# Exploring an antibody interface with an SRPBCC family protein

The target is an SRPBCC family protein: MTPPAGDGRSPAPIDRPVLEFLQTRLQATAQVARATITDASGHLELRVILAPSYYPEPVEEVTLTVRWYTNDDFKIQYQEVHPDHAWECRWDRHPNSHNTRDHFHPPSTAPTLGEDESWPSDHRDVLRLVLNAVEERITKL

The starting antibody Fv, numbered sequentially along its heavy (H:) and light (L:) chains, is: VH: QITLKESGPTLVKPTQTLTLTCTFSGFPLRGFFEWISWIRQPPGKALEWLALIWPRGDTANNPSLKSRLTVTKDTSKNQVVLTMTNMDPVDTATYYCARGELFEELDYWGQGTLVTVSS VL: DIQMTQSPSSLSTSVGDRVTITCRASQGVLYVLAWYQQKPGKAPKLLIYETSSLQSGVASRFSGSGSGTDFTFTISSLQPEDVATYFCQQGKSNPVTFGQGTKLEIK

In silico complex, binder last:
């Protein structure tokens, strides 16, 4: 479990109940091929693989990776695998020295310096916002 | 304002096929994570979920009835259609369509339509 | 299929009383549990989703709690307009299933 970057407060652990809830709801949809909670080197995250029928060739895979913490910090990464490149962006809530706590790392590379933002506090509203952006992106492919 | 309304026959004979239409408005039935469900309620009994359809046309049916149920949609008409074959008197119920949204269960319901199955 | 069992099946109490209805799932449903109100001849109305989240426009006297398999619905101070049948619904697994209902009356 990787705690969020510090802001002078104690690190928050991963909120496994939130990840399990999101897994349950997303796995039930036709747009998701798999939703799996994985432990990568002690870091619990929800990995969501979209069904191939929802994105066009030549895109090889589309994934969302979700980390949600008990203090409602989060990292949600969107990634497309193309034959010769990746396309990615990320929605974040965590303290850092360059951006507000809420920030966005824009496509296509999700660069280290992000853009200041304001996200909803509730994980459902954040996921709704993210999934609407994913639909918009896939429609443009 | 979100609305849904069921329409179709109110009397069906045993063995016939029931076709019900849900006409909806106030939402586009778009996006990854909203759907239309069909639910029925026999008089004096519990609600029973029948089926759902996603905006892109995928469906899920109650396994206990799945060979009898077909759900289709016509997004241009804001309609979802339930077809249920081989009706029997035990299928007498009020049939509802309802909107589901990924994180808020069935948040808007039609008024329901009573379907009586008798000879 | 996940069976949902409500208790009690009916309840008669006085205006102003606290009402408690329980719902038990045959398997864990995490917190994916909703409560509906249904008046005679009307469609169900969603009151609470995800165990404890109050639907927009629903009075604050309604509340929910619980997790896993055991859930509670509470009306803190019963009002005359609360006469209805109440039922729970799990949304964790298809087919989604409903409790058999609790008929609430005013004595």
């Amino acid at each position: 479990m990787t705690p969020p970057a510090g802001d002078g407060r104690s690190p928050a652990p991963i909120d496994r109940p939130v990840l399990e809830f999101l897994q349950t709801r997303l796995q039930a949809t036709a747009q998701v091929a798999r939703a799996t909670i994985t432990d990568a080197s002690g870091h619990l995250e929800l990995r969501v693989i979209l069904a191939p029928s929802y994105y066009p060739e030549p895109v090889e895979e589309v994934t969302l990776t979700v980390r949600w913490y008990t203090n409602d910090d989060f990292k949600i990464q969107y990634q497309e695998v193309h034959p010769d490149h990746a396309w990615e962006c990320r929605w974040d809530r965590h303290p850092n020295s360059h951006n507000t706590r809420d920030h966005f790392h824009p496509p296509s590379t999700a660069p280290t310096l992000g853009e200041d933002e304001s996200w909803p506090s509730d994980h459902r509203d954040v996921l709704r916002l993210v999934l609407n952006a994913v639909e918009e992106r896939i429609t443009k492919l | 304002q979100i609305t849904l309304k069921e329409s179709g026959p109110t009397l069906v004979k045993p063995t016939q096929t029931l076709t019900l239409t849900c006409t909806f408005s106030g939402f586009p039935l778009r996006g990854f994570f909203e759907w239309i469900s069909w639910i029925r309620q026999p008089p004096g009994k519990a609600l029973e979920w029948l089926a759902l359809i996603w905006p892109r046309g995928d469906t899920a049916n109650n396994p206990s009835l799945k060979s009898r149920l077909t759900v289709t949609k016509d997004t241009s008409k804001n309609q979802v259609v339930l077809t249920m074959t081989n009706m029997d008197p035990v299928d007498t119920a009020t049939y509802y369509c309802a909107r589901g949204e990924l994180f808020e269960e069935l948040d808007y319901w039609g008024q329901g339509t009573l379907v009586t199955v008798s000879s | 299929d996940i069976q949902m069992t409500q208790s009690p099946s009916s309840l008669s109490t006085s205006v102003g009383d606290r009402v408690t209805i329980t719902c038990r799932a045959s398997q864990g449903v995490l917190y994916v549990l909703a409560w509906y109100q249904q008046k005679p001849g009307k469609a169900p109305k969603l009151l609470i989703y995800e165990t404890s989240s109050l639907q927009s426009g629903v009075a604050s006297r309604f509340s929910g709690s619980g997790s896993g398999t055991d859930f509670t619905f509470t009306i803190s101070s019963l009002q005359p307009e609360d006469v209805a049948t109440y039922f729970c619904q799990q949304g964790k697994s298809n087919p989604v299933t409903f409790g058999q209902g609790t008929k609430l009356e005013i004595k």

None of these binders has been made or assayed, so all structures and outcomes are predictions.

## The heavy-chain aromatics and the target's arginines

Q: What happens with F to A at position H:32, W to N at H:54 and D to E at H:58?

A: The design comes out behind in the prediction, so the starting sequence remains the parent, the best design so far. In it, H:F32 lies against target Q31, Y54 and V134, H:W54 covers A28 to A30, and H:D58 meets A30. The variant cannot be placed reliably, perhaps because two large rings are gone.

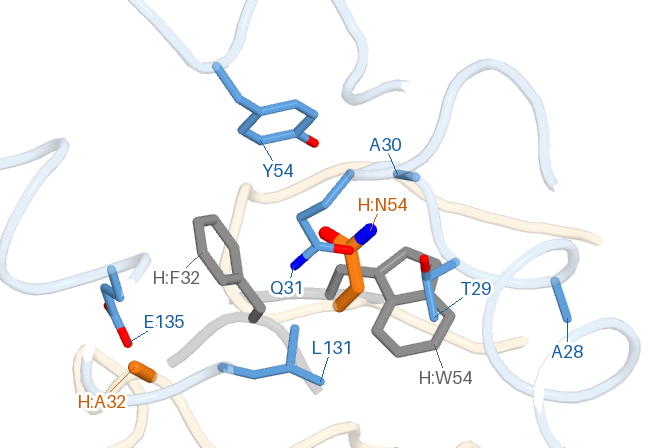
F to A at H:32 and W to N at H:54 are overlaid on the parent's pose near target A30, Q31 and Y54, with old side chains gray, new ones orange and target residues blue. These views use one predicted model apiece and draw its polar contacts as dashes; the text follows the consensus of the predictions, so the two can differ.

Q: What about shortening two acids, with E to D at positions H:101 and L:50?

A: This comes out far ahead in the prediction and becomes the parent. H:D101 keeps the salt bridge to target R128, while L:D50 stays against F21 and R124 and adds a bridge to R124. That added charge pair may outweigh a lost backbone hydrogen bond from H:G31 to target E135, though neither mutation is tried alone.

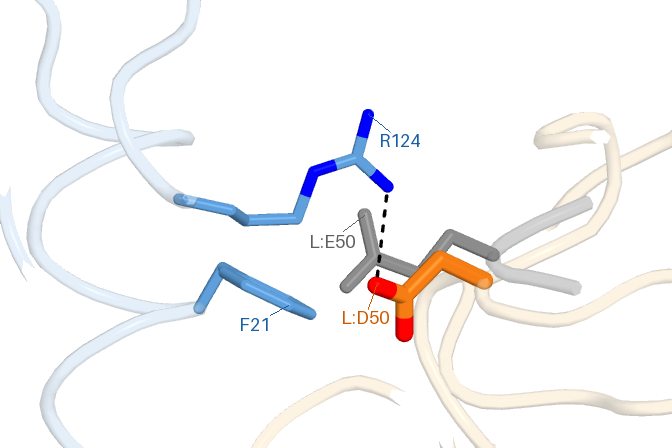
E to D at L:50 is shown with target F21 and R124.

Q: How do F to S at position H:32, F to D at H:33 and G to S at L:91 fare?

A: They land far behind in the prediction, with no dependable pose. The parent's phenylalanines touch target residues including L26, Y54, L131 and I138, while L:G91 only grazes R25. Small polar side chains probably cover that greasy surface poorly.

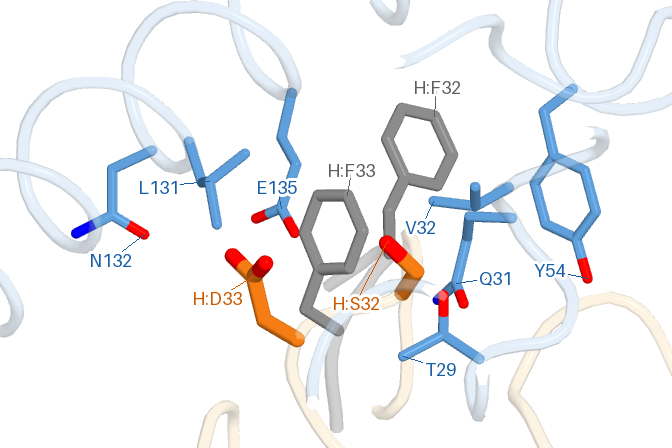
F to S at H:32 and F to D at H:33 are overlaid on the parent's pose near target Q31, Y54 and L131.

Q: And F to S at position H:32, with F to H at H:33 and W to G at H:54?

A: The prediction puts this design far behind. All three rings normally gather around target T29 to Q31. The new contacts are uncertain, but serine and glycine offer little to replace that packing.

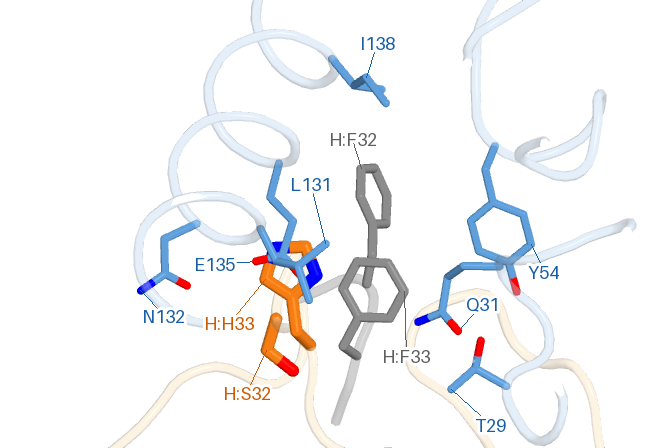
F to S at H:32 and F to H at H:33 are overlaid on the parent's pose near target T29, Q31 and L131.

Q: What follows from F to Y at position H:32, L to Y at H:102 and F to E at H:103?

A: The design falls far behind in the prediction and has no trustworthy placement. In the parent, H:F32 meets target Q31 and Y54, H:L102 holds R25, and H:F103 nestles among F21, L22, R25, R124 and L127. Glutamate may suit that partly hydrophobic site badly despite the arginines, though either tyrosine could also contribute.

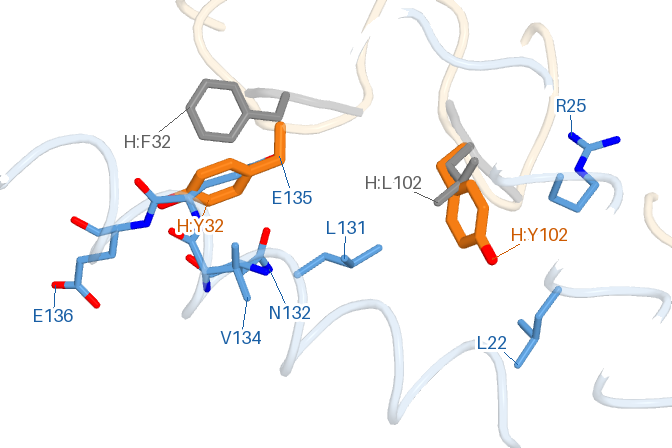
F to Y at H:32 and L to Y at H:102 are overlaid on the parent's pose near target R25, L131 and E135.

Q: What is the effect of F to G at position H:103, L to H at L:30 and Y to H at L:49?

A: It comes out far behind in the prediction, and its pose is unresolved. L:L30 and L:Y49 only brush target T24 and R124, respectively, so losing the well-packed H:F103 ring is the likeliest cause.

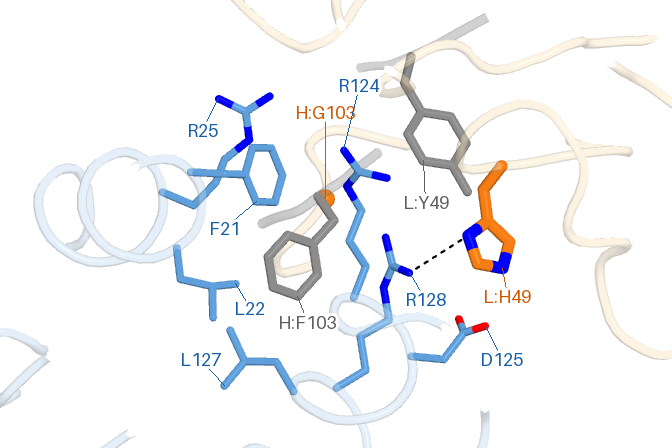
F to G at H:103 and Y to H at L:49 appear with target F21, L22, R124 and L127.

Q: What if two rings become aliphatic, with F to L at position H:33 and F to I at H:103?

A: The design comes out about level in the prediction, and the parent stays. H:L33 keeps target L131 and trades L26, T29 and Q31 for R128, while H:I103 retains only R124. These thinner contacts do not explain the tie, although both positions remain hydrophobic.

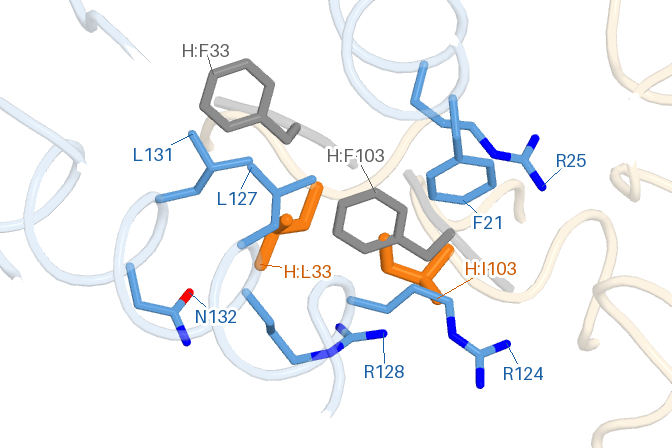
F to L at H:33 and F to I at H:103 appear with target R124, R128 and L131.

## The light-chain edge and nearby charges

Q: How does the design respond to L to D at position L:30 and Y to F at L:49?

A: It drops behind in the prediction. L:D30 turns a glancing contact with target T24 into a hydrogen bond, L:F49 skims R124 as tyrosine does, and H:F32 picks up target L50. Nothing in these contacts accounts for the decline.

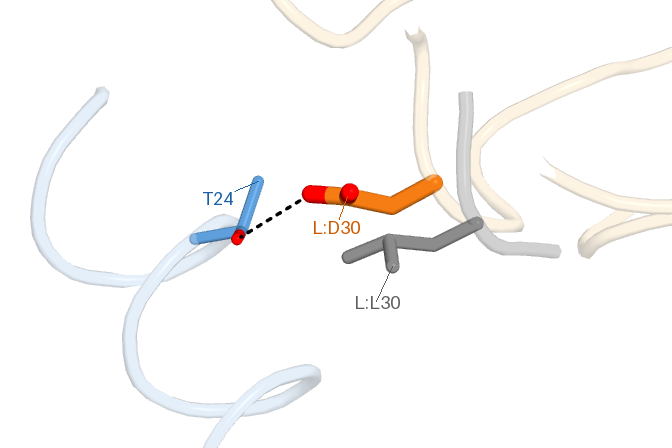
L to D at L:30 is shown with target T24.

Q: What about D to P at position H:101, L to D at L:30 and S to N at L:53?

A: This set ends up far behind in the prediction, without a reliable pose. In the parent, H:D101 pairs with target R128, L:S53 hydrogen-bonds to R124, and L:L30 hardly reaches T24. Proline removes a complementary charge and may also distort the loop.

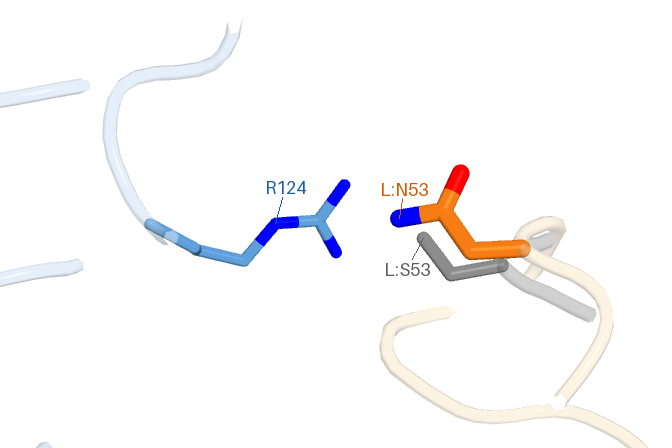
S to N at L:53 is overlaid on the parent's pose beside target R124.

## The target's helix at N132 and loop at Q31

Q: Where do F to H at position H:33 and D to E at L:50 lead?

A: The pair comes out ahead in the prediction and is carried forward. H:H33 leaves target L26, T29 and Q31, keeps L131, touches R128 and hydrogen-bonds to N132, plausibly a good setting for a polar ring. The restored L:E50 also bridges to target R124, so that pairing does not require aspartate. Elsewhere, H:R56 gains a salt bridge to target E135, L:G91 a backbone hydrogen bond to R25, and L:L30 contact with T24, while H:F103 leaves R25.

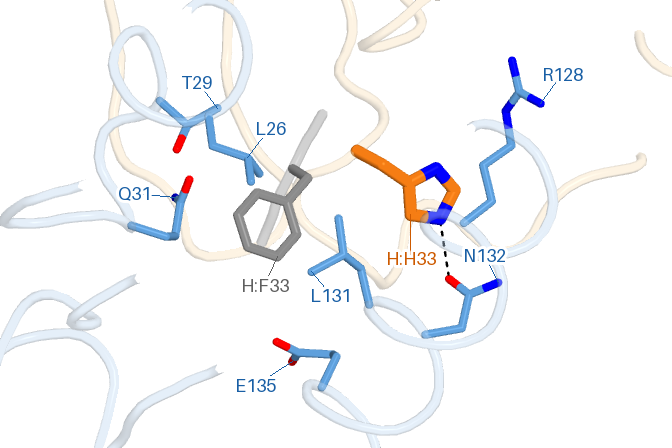
F to H at H:33 is shown with target R128, L131 and N132.

Q: What comes of D to E at position H:58, Y to V at L:31 and K to Y at L:92?

A: The prediction places this design ahead, making it the parent. H:E58 preserves the contact with target A30 and the hydrogen bond to Q31, and L:V31 newly grazes F21. L:Y92 rests on target T24, whereas lysine only brushes R25. L:Y49 also settles against target R124 as L:L30 leaves T24. The added aromatic packing may help, but no mutation can be credited separately.

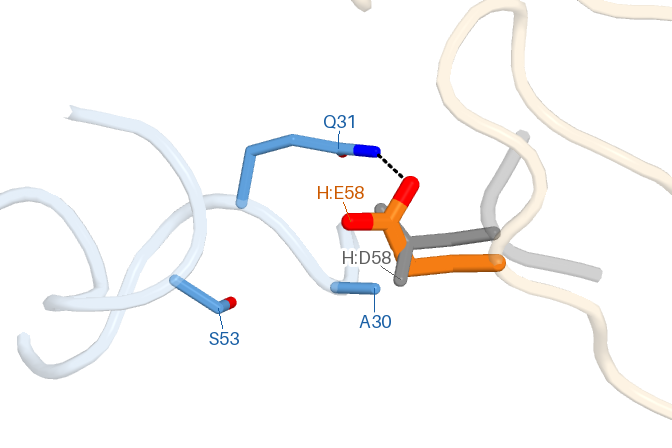
D to E at H:58 is shown with target A30, Q31 and S53.

Q: How do F to T at position H:32 and E to D at H:105 compare with this parent?

A: They come out far behind in the prediction. H:F32 spans target L26, T29, Q31, V32, Y54 and L131, but threonine reaches only Q31, and H:H33 loses L131 too. Because H:D105 keeps the salt bridge to target R25, the missing ring is the stronger suspect.

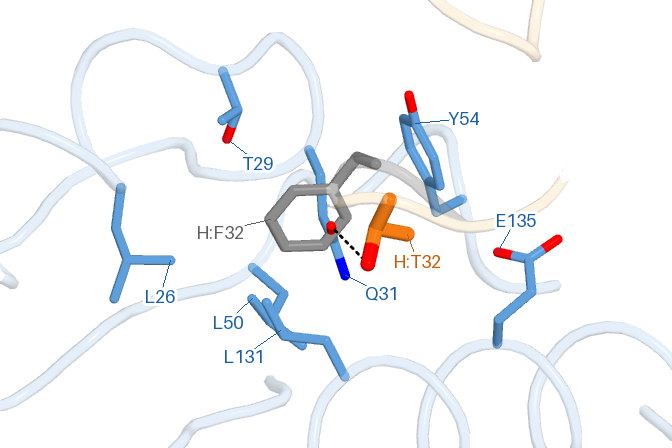
F to T at H:32 is shown with target L26, Q31, Y54 and L131.

## Around target R25 and L131

Q: What happens with E to N at position H:58, L to F at H:102 and E to Y at H:104?

A: The design trails far behind in the prediction, and its position on the target is uncertain. In the parent, H:E58 hydrogen-bonds to target Q31, H:L102 fits against R25 and L26, and H:E104 pairs with R128. Lost charge pairing and crowding by the new rings are both plausible causes.

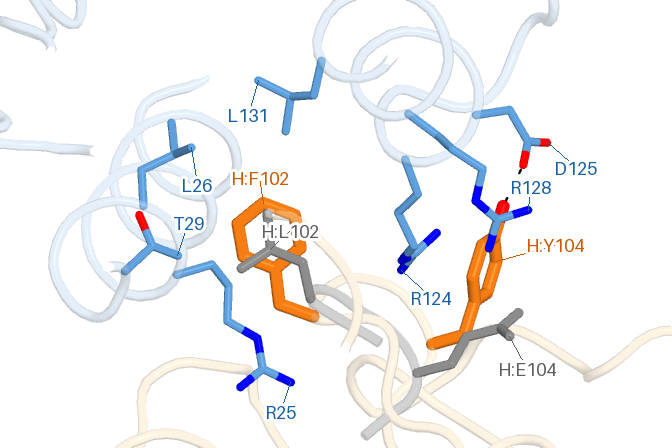
L to F at H:102 and E to Y at H:104 appear with target R25, L26 and R128.

Q: And R to T at position H:30, with V to N at L:32?

A: This design comes out behind in the prediction. H:R30 leans on target E135 and L:V32 on F21 and R25, whereas their replacements make only faint contacts. H:F103 regains target R25, apparently without making up for the looser packing.

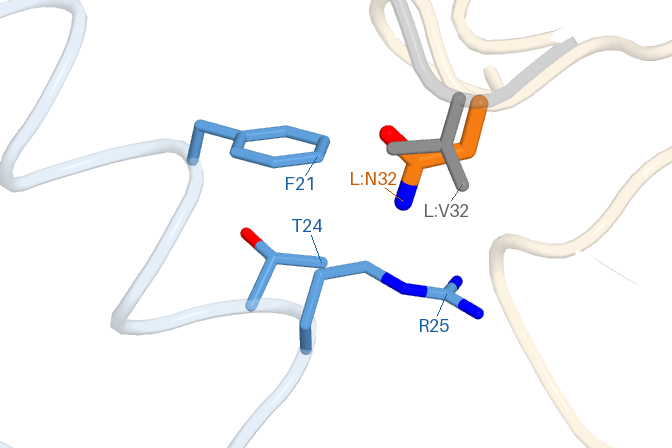
V to N at L:32 is shown with target F21, T24 and R25.

Q: What results from H to W at position H:33, L to I at H:102 and S to K at L:53?

A: The prediction leaves this combination far behind. H:W33 hydrogen-bonds to the backbone of target L131 instead of to N132, and neighboring H:F32 shifts from T29, V32 and L131 toward E135 and I138. H:I102 keeps leucine's contacts and adds target T29. L:K53 bridges to target D125 but replaces serine's hydrogen bond to R124 with a close approach of like charges. Both repulsion and the shifted ring may be costly.

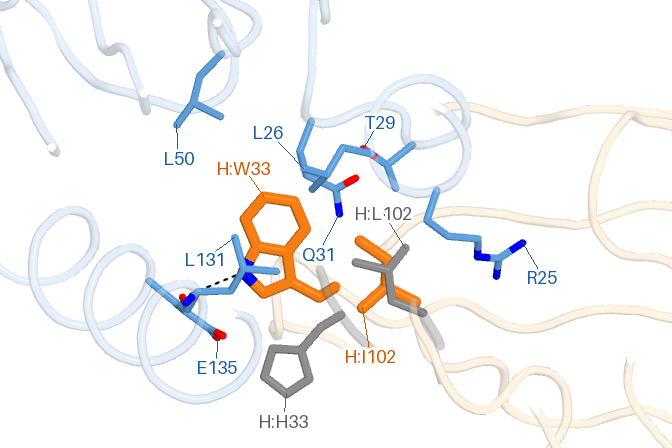
L to I at H:102 and H to W at H:33 appear with target R25, L26, Q31 and L131.

Q: How does H to W at position H:33 fare alongside G to S at L:91?

A: It comes out behind in the prediction. L:S91 hydrogen-bonds to target R25, as glycine's backbone does in the parent. H:W33 again exchanges target N132 for the L131 backbone, and H:F32 again loses T29, V32 and L131, while gaining backbone hydrogen bonds to Q31 and E135. The repetition suggests that bulky tryptophan displaces its neighbor.

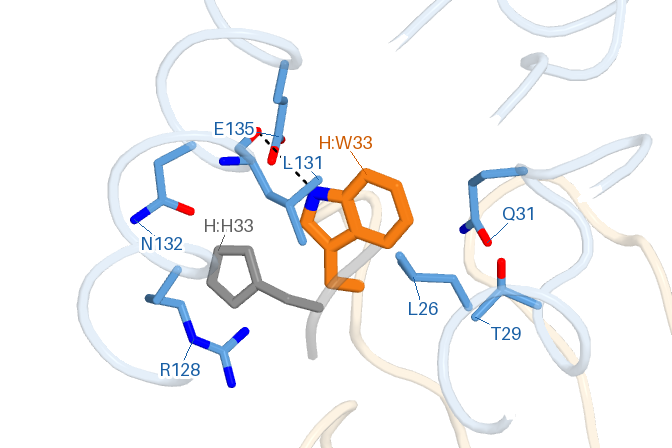
H to W at H:33 is shown with target Q31, L131 and N132.

## The whole interface

The best design comes out far ahead of the start in the prediction. It carries F to H at position H:33, D to E at H:58, E to D at H:101, Y to V at L:31 and K to Y at L:92, with L:50 back at its original glutamate.

Its sequence is: VH: QITLKESGPTLVKPTQTLTLTCTFSGFPLRGFHEWISWIRQPPGKALEWLALIWPRGETANNPSLKSRLTVTKDTSKNQVVLTMTNMDPVDTATYYCARGDLFEELDYWGQGTLVTVSS VL: DIQMTQSPSSLSTSVGDRVTITCRASQGVLVVLAWYQQKPGKAPKLLIYETSSLQSGVASRFSGSGSGTDFTFTISSLQPEDVATYFCQQGYSNPVTFGQGTKLEIK

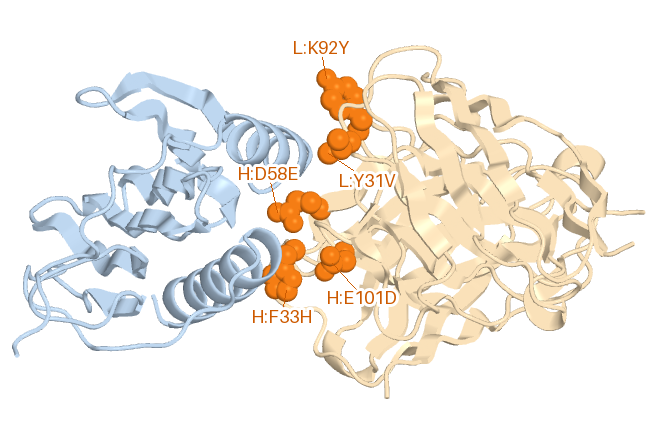
The final complex shows the target in pale blue and the binder in pale orange, with side chains that differ from the start as orange spheres.

The predictions favor hydrophobic packing combined with acids facing the target's arginines, although every lesson here comes from combined mutations. H:F32 covers the patch around target L26, Y54 and L131, H:W54 covers T29 to Q31, and H:L102 and L:V32 flank R25. H:103 seems to need a hydrophobic side chain, with isoleucine tolerated in one combination. Histidine at H:33 adds a hydrogen bond to target N132, and tyrosine at L:92 adds packing on T24.

The favored charge pattern sets H:D101 and H:E104 against target R128, H:E105 against R25, and either acid at L:50 against R124, supported by the small, polar L:S53. The predictions disfavor designs with a small residue at H:32, tryptophan at H:33, proline at H:101, an aromatic at H:102, glycine or glutamate at H:103, or a positive charge beside target R124.